Client: The target is an endonuclease/exonuclease/phosphatase domain-containing protein: MRIVSYNLRKHAAGNELEGIASAHGVDALCLQECDSEALPARLHHLQLADATRANRLGLALYVRDERYEILDTQVFAVNKSLHDRVLAPANERLLAALLRDRDSGERVLVGSFHAAPLTAFNSLRRKQIAAAHDGMRSLAPNTPAIMVGDFNYPWFIRGLERHLTTSGYTLKRSDEPTYLRYKFFSGYFDFVTSTGFDVERVDVLPAGASDHRAIRLDAQRAA

The starting design is a 64-residue minibinder: MGYLEHEGVKVPLEDFGKASNKFSKQNPDTGDDEIMARKLVAFLRKEGFSEDEVELIRLAGWGD

Structure prediction before any mutation:
């Protein structure tokens, strides 16, 4: 299963999506900071499965519906940051889809995730990630799952990896930074967590109009 | 970009981000978070962060 995740930076990279969909053989496209009103129902072979509405975080998910049947979608609210409470921003941080692989008949979960910004503490983001993984499980228990997106967790990532061990999720990061601002602030903000899958590598796609770069991964069902 | 804030202490994320990038270039990740955390704290002190700022960064990274 090939997945691309892209934080569009308030939809600034929205016009790049058609090229990404056509060029990479994408099975699922996970978006953050998109404008759901500007999203087409289709991007080449991809069908819009769901998108958040009136949400400054702007989550969306496209799926190759020729290969994967869309069984269900759900948006999950998770713990708010102090910033979120004061400014009343959207608290919907996970959009998940339950899919059936039409070739194998197996079910899988895919999620687009956007954690609290760096002004929050890592302890809040760890709670949000755990709640998001619980949300994935609640949508379909005992189902292989992939959650991808903007984790806002560029520092102390080893502590996050230890925290994930208790939920059975593993983390995979790219070899290059996914975020660059002002040429001197860079980091690994965008990555994948999964259970029941093997992810050998996360690639970073060429820079575009966002301060994030899109990531691409190939996920194989674990034997 | 914003800032970390706790109990009247503020650290601009730009200032922390610059220091963190410099630290990462000079200090290979050993995979031991406790060792890397101690090295980062010592580095921040050398870069002129106050004890209150260093404590805020420690809480933001490792706090419950």
């Amino acid at each position: 299963m090939r997945i691309v995740s892209y934080n569009l930076r308030k939809h600034a990279a929205g016009n790049e999506l058609e090229g990404i969909a056509s060029a990479h053989g994408v099975d699922a496209l996970c978006l953050q900071e998109c404008d759901s009103e500007a999203l087409p129902a289709r991007l080449h072979h991809l069908q819009l499965a769901d998108a958040t509405r009136a949400n400054r975080l702007g989550l969306a998910l496209y799926v190759r519906d020729e290969r994967y049947e869309i069984l269900d979608t759900q948006v999950f609210a998770v713990n708010k940051s102090l910033h979120d409470r004061v400014l009343a921003p959207a608290n919907e941080r996970l959009l998940a889809a339950l899919l059936r692989d039409r070739d194998s008949g197996e079910r899988v979960l895919v999620g687009s995730f956007h954690a609290a910004p760096l002004t929050a503490f890592n302890s809040l983001r760890r709670k949000q990630i755990a709640a998001a993984h619980d949300g994935m499980r609640s949508l379909a228990p005992n189902t292989p799952a992939i959650m991808v997106g903007d984790f806002n967790y560029p520092w102390f990532i080893r502590g996050l990896e230890r925290h994930l061990t208790t939920s059975g999720y593993t983390l995979k990061r790219s070899d290059e930074p996914t975020y660059l601002r002002y040429k001197f602030f860079s980091g690994y903000f965008d990555f994948v967590t999964s259970t029941g899958f093997d992810v050998e590598r996360v690639d970073v796609l060429p820079a575009g109009a966002s301060d994030h770069r899109a990531i691409r991964l190939d996920a194989q069902r674990a034997a | 970009m914003g800032y970390l804030e706790h109990e009247g202490v503020k650290v601009p994320l730009e200032d922390f981000g610059k220091a963190s990038n410099k630290f990462s270039k000079q200090n290979p990740d050993t995979g031991d978070d406790e060792i890397m955390a101690r090295k980062l704290v010592a580095f921040l002190r050398k870069e002129g962060f106050s004890e209150d700022e260093v404590e805020l960064i420690r809480l933001a990274g490792w706090g419950d």

What is the site like?

Consultant: It offers the target's aromatic Phe121, Trp155, Phe156 and Phe184, all in loops, with Arg126, Arg158 and Arg162 on neighboring helices. The structures, and every verdict on whether binding rises, falls or holds, are computed rather than measured.

Client: What's the likely effect of G61M?

Consultant: Likely a large gain in binding. In the binder's third helix, Gly61 offers only a backbone hydrogen bond to target Arg126. Methionine lies against target Trp155, and its backbone bonds to Asn122 instead. Covering that ring plausibly helps, though contacts elsewhere shift too. This candidate becomes the parent sequence, the baseline for comparison.

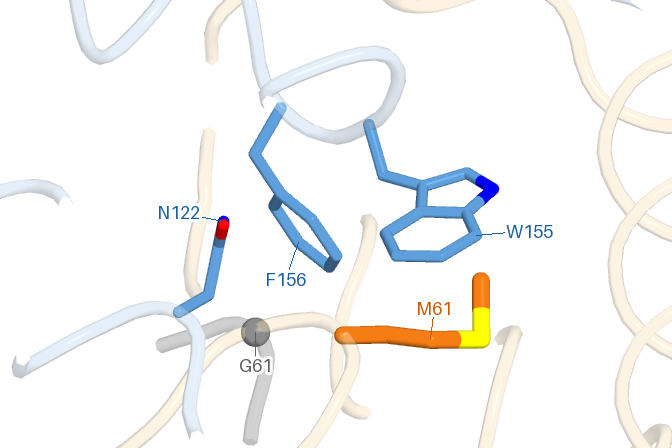
G61M with target Asn122, Trp155 and Phe156; the old side chain is gray, the new one orange and target residues blue. Each close-up shows one of several predicted models, with close polar atoms joined by dashes; a bond that most other predictions lack is treated as absent in the text.

Client: Would D33M likely compromise the binder's hold?

Consultant: Yes, likely severely. Asp33, in the binder's second helix, rests against target Phe156, whereas methionine meets Gly159. Binder Ala37 also loses Phe156, so poorer coverage of that ring may contribute.

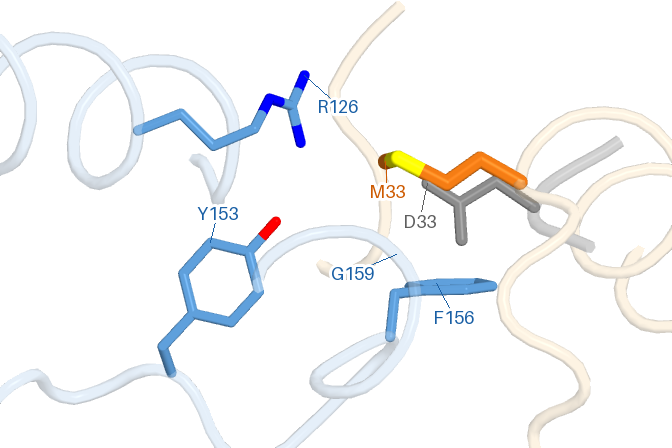
D33M with target Arg126, Tyr153, Phe156 and Gly159.

Client: Describe the binding consequence of S24V.

Consultant: None, as predicted. In the binder's first helix, serine and valine alike only graze target Trp155, so the added hydrophobicity seems to go unused.

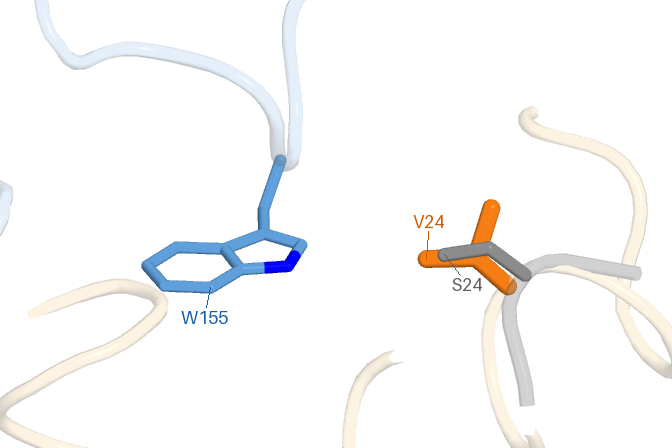
S24V beside target Trp155.

Client: What happens to binding when the binder carries M61L?

Consultant: It probably deteriorates sharply. Leucine keeps the contacts with target Asn122 and Trp155 and adds Phe156, but binder Ala60 and Trp62 lose backbone bonds to target Arg125 and Arg126. The branched side chain may seat the helix differently, although gains elsewhere, including a replacement bond to Arg126, leave the cause uncertain.

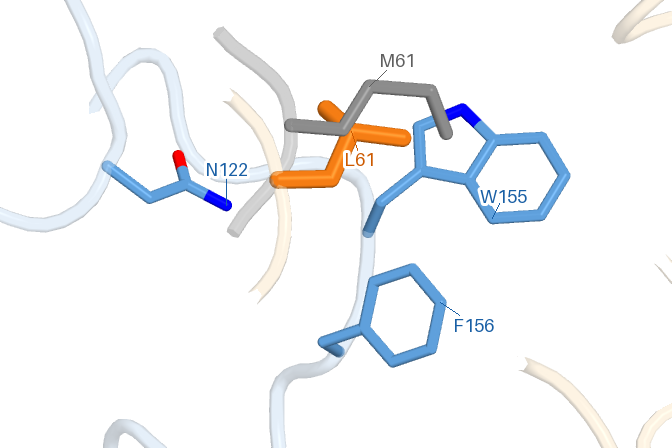
M61L with target Asn122, Trp155 and Phe156.

Client: Does S24E weaken binding?

Consultant: Yes, it is predicted to. Glutamate skims target Pro154 as well as Trp155 without gaining a charged partner. Placing a carboxylate beside nonpolar rings may be the cost.

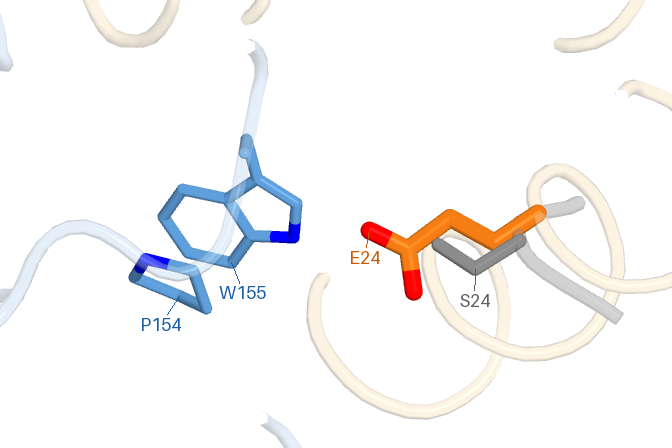
S24E beside target Pro154 and Trp155.

Client: What's the likely effect of S20N?

Consultant: Likely a large loss in binding. Ser20, in the binder's first helix, sits against target Trp155. Asparagine keeps that contact and adds a hydrogen bond to it, while binder Leu13 loses target Thr119. The bond may not repay the cost of stripping water from a larger polar group.

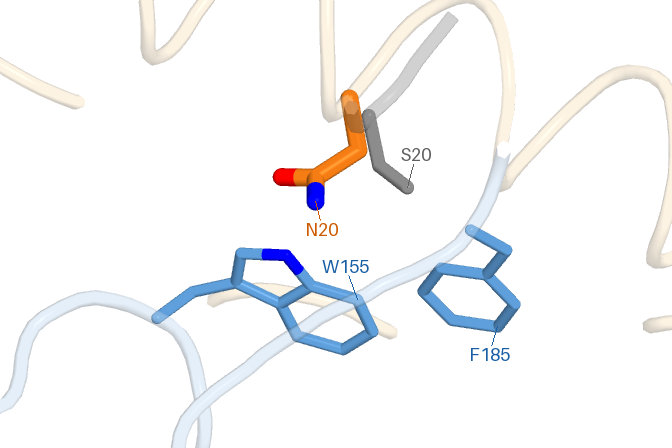
S20N with target Trp155 and Phe185.

Client: Would H6L likely loosen the hold on the target?

Consultant: Yes, it likely would. His6, on the binder's first strand, lies against target Phe121, which leucine hardly reaches. A flat ring seems to fit there better than a branched aliphatic group.

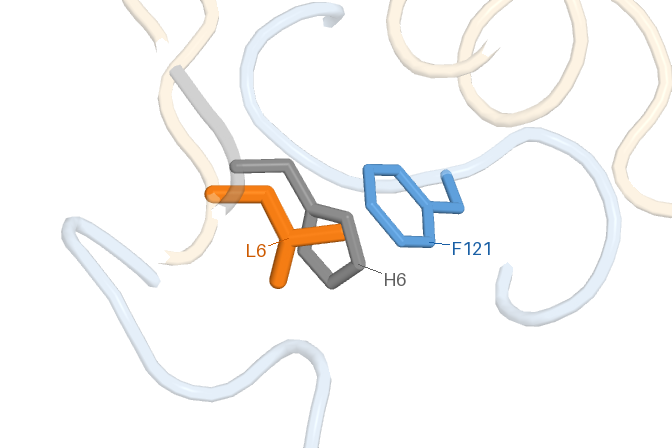
H6L beside target Phe121.

Client: Sum up the binding consequence of D29Y.

Consultant: A steep predicted decline. From a binder loop, Asp29 hydrogen-bonds to the backbone of target Ile157 and Arg158, and its own backbone bonds to Arg158. Tyrosine merely leans on Arg158. A compact carboxylate suits backbone NH groups, and the bulky ring presumably cannot copy that arrangement.

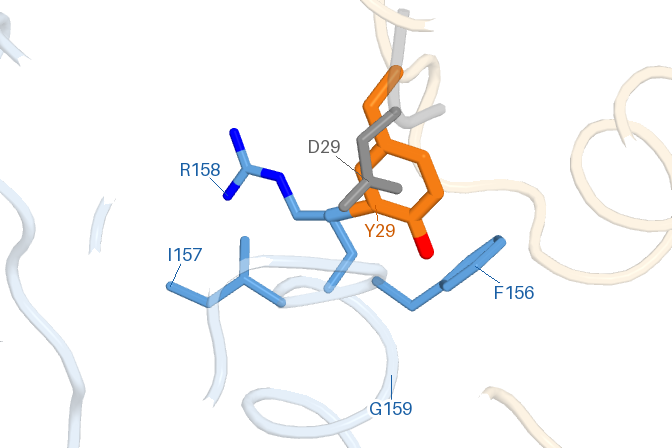
D29Y with target Phe156, Ile157, Arg158 and Gly159.

Client: What happens to binding with D33Q?

Consultant: It probably deteriorates greatly. Glutamine retains little of aspartate's contact with target Phe156, and binder Ala37 again loses that ring. Both replacements here are longer and uncharged, suggesting that shortness or negative charge matters near the target's arginines.

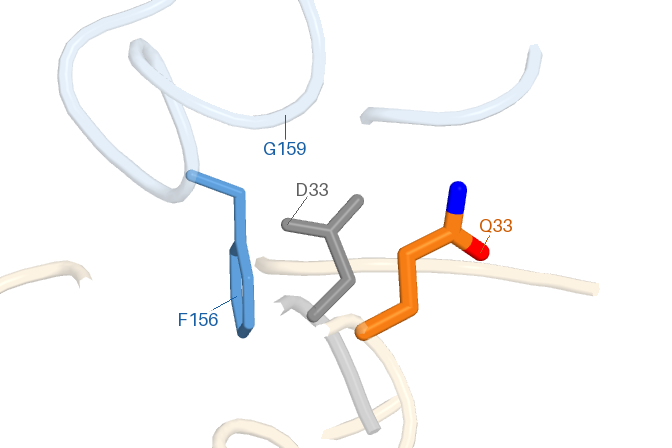
D33Q with target Phe156 and Gly159.

Client: Does S24A weaken binding?

Consultant: Yes, the predicted drop is large. Alanine gives up serine's faint touch on target Trp155 and has no consistent partner. Valine is tolerated without a hydroxyl, so losing that group is not reason enough, and the contacts don't explain so big an effect.

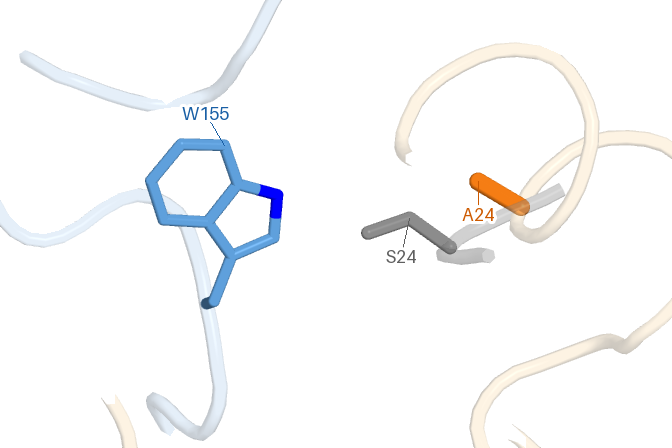
S24A near target Trp155.

Client: What's the likely effect of W62F?

Consultant: Likely a gain in binding. Either ring, on the binder's third helix, meets target Phe156, though with phenylalanine a backbone bond to Arg126 disappears. Binder Phe23 now reaches Phe156 as Asp33 and Ala37 let go, and binder Asn21 hydrogen-bonds to target Trp155. The smaller ring may let the first helix settle closer. The parent sequence now carries G61M/W62F.

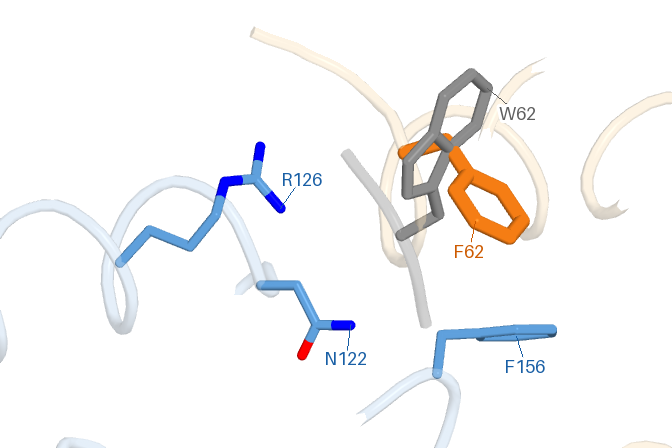
W62F with target Asn122, Arg126 and Phe156.

Client: Would G17I likely compromise the hold?

Consultant: Unlikely; the hold probably stays the same. Gly17, in the binder's first helix, just brushes target Trp155 and Phe185, while isoleucine nestles against both and Leu118. Why the extra contact brings no clear benefit isn't apparent, and the edit is not kept.

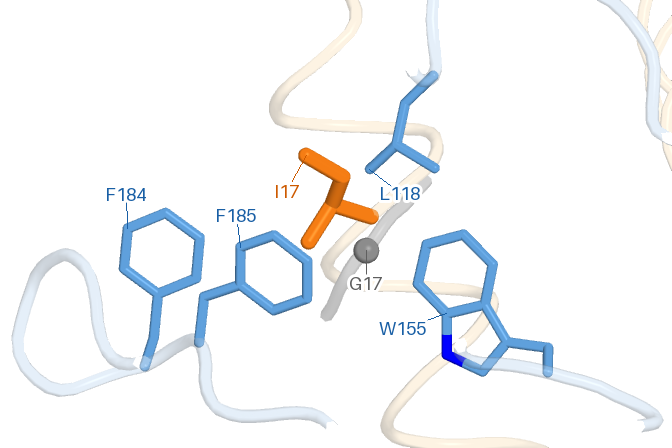
G17I with target Leu118, Trp155, Phe184 and Phe185.

Client: Briefly, what is the binding consequence of D29V?

Consultant: A large expected decline. Valine loses aspartate's hydrogen bonds to target Ile157 and Arg158 and its contact with Phe156, leaving only a glancing touch on Arg158. A new salt bridge from binder Asp33 to target Arg162 doesn't compensate. As with tyrosine, the missing hydrogen bonds are the likely cause.

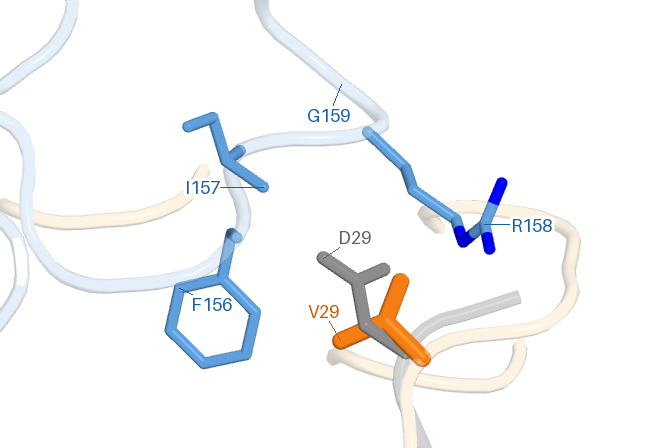
D29V with target Phe156, Ile157, Arg158 and Gly159.

Client: What happens to binding when the binder carries E14M?

Consultant: It probably stays level. This first-helix position trades target Phe184 for Tyr182 and Phe185, while binder Asn21 loses its bond to the Phe184 backbone. The changes may cancel out, and the parent sequence keeps glutamate.

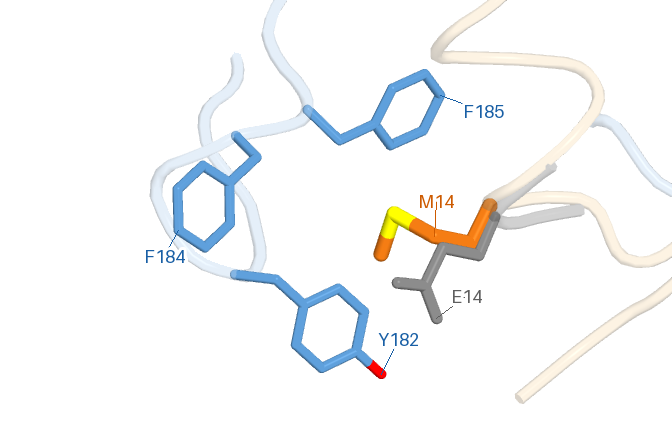
E14M with target Tyr182, Phe184 and Phe185.

Client: Does S20L weaken binding?

Consultant: No, it is predicted to strengthen it. Serine contacts only target Trp155, whereas leucine spans Trp155 and Phe156; binder Leu59 also gains target Phe121. Leucine is close to asparagine in size, so their opposite outcomes suggest this spot rewards nonpolar bulk. The parent sequence becomes S20L/G61M/W62F.

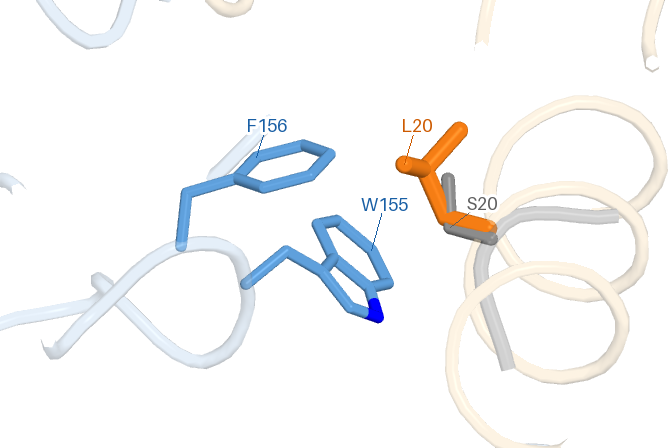
S20L with target Trp155 and Phe156.

Client: What's the likely effect of E14M on this parent sequence?

Consultant: Likely no real change in binding. Methionine exchanges target Phe184 for Tyr182, and binder Leu4 picks up target Thr119, but binder Asn21 again loses its bond to the Phe184 backbone. It looks like another even trade, and the edit is left out.

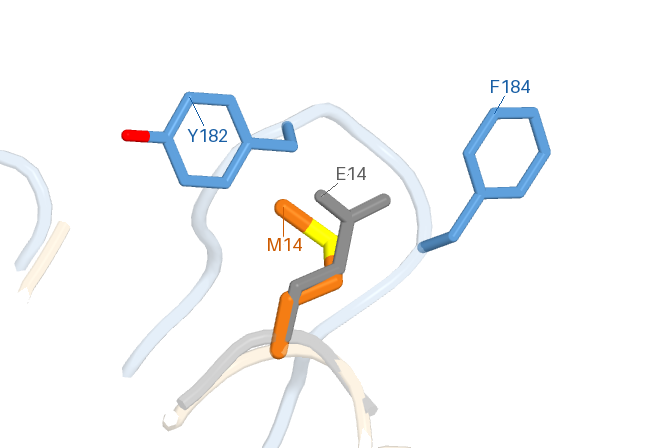
E14M with target Tyr182 and Phe184.

Client: Which candidate is best overall?

Consultant: S20L/G61M/W62F, which has a confidently modelled interface and is predicted to bind far better than the start: MGYLEHEGVKVPLEDFGKALNKFSKQNPDTGDDEIMARKLVAFLRKEGFSEDEVELIRLAMFGD

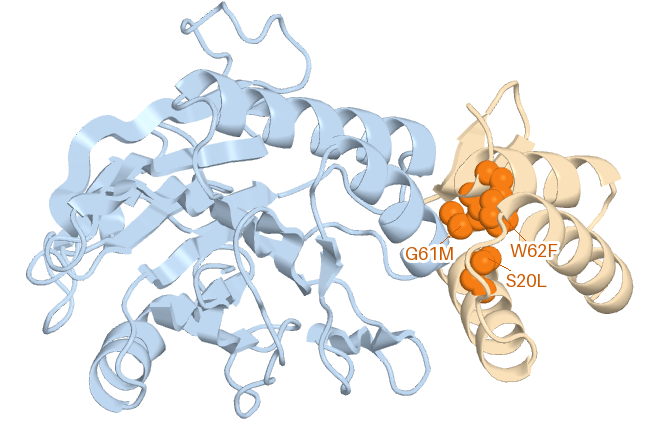
The final complex, with the target pale blue, the binder pale orange and the S20L/G61M/W62F side chains as orange spheres.

Client: So what does this target want from a binder?

Consultant: The predictions favor well-fitted nonpolar side chains around target Trp155 and Phe156. Binder Leu20 and Met61 touch both rings, Phe16 covers Trp155, and Phe23, Met36, Leu40 and Phe62 gather around Phe156. Shape seems to count, with methionine preferred to leucine at 61 and phenylalanine to tryptophan at 62. A second patch, target Phe121, takes binder Leu4, His6, Leu56, Leu59 and Ala60.

They also favor specific polar residues on the binder: Asp29 for the target backbone at Ile157 and Arg158, and a short, acidic Asp33. Binder Asn21 bonds to target Trp155, Phe184 and Ser186, though no candidate tests it directly.

They argue against tyrosine or valine at binder position 29, longer neutral residues at 33, asparagine at 20, leucine at 6, and glutamate or alanine at 24. Extra hydrophobic bulk at 14 or 17 is tolerated but brings no predicted gain in binding.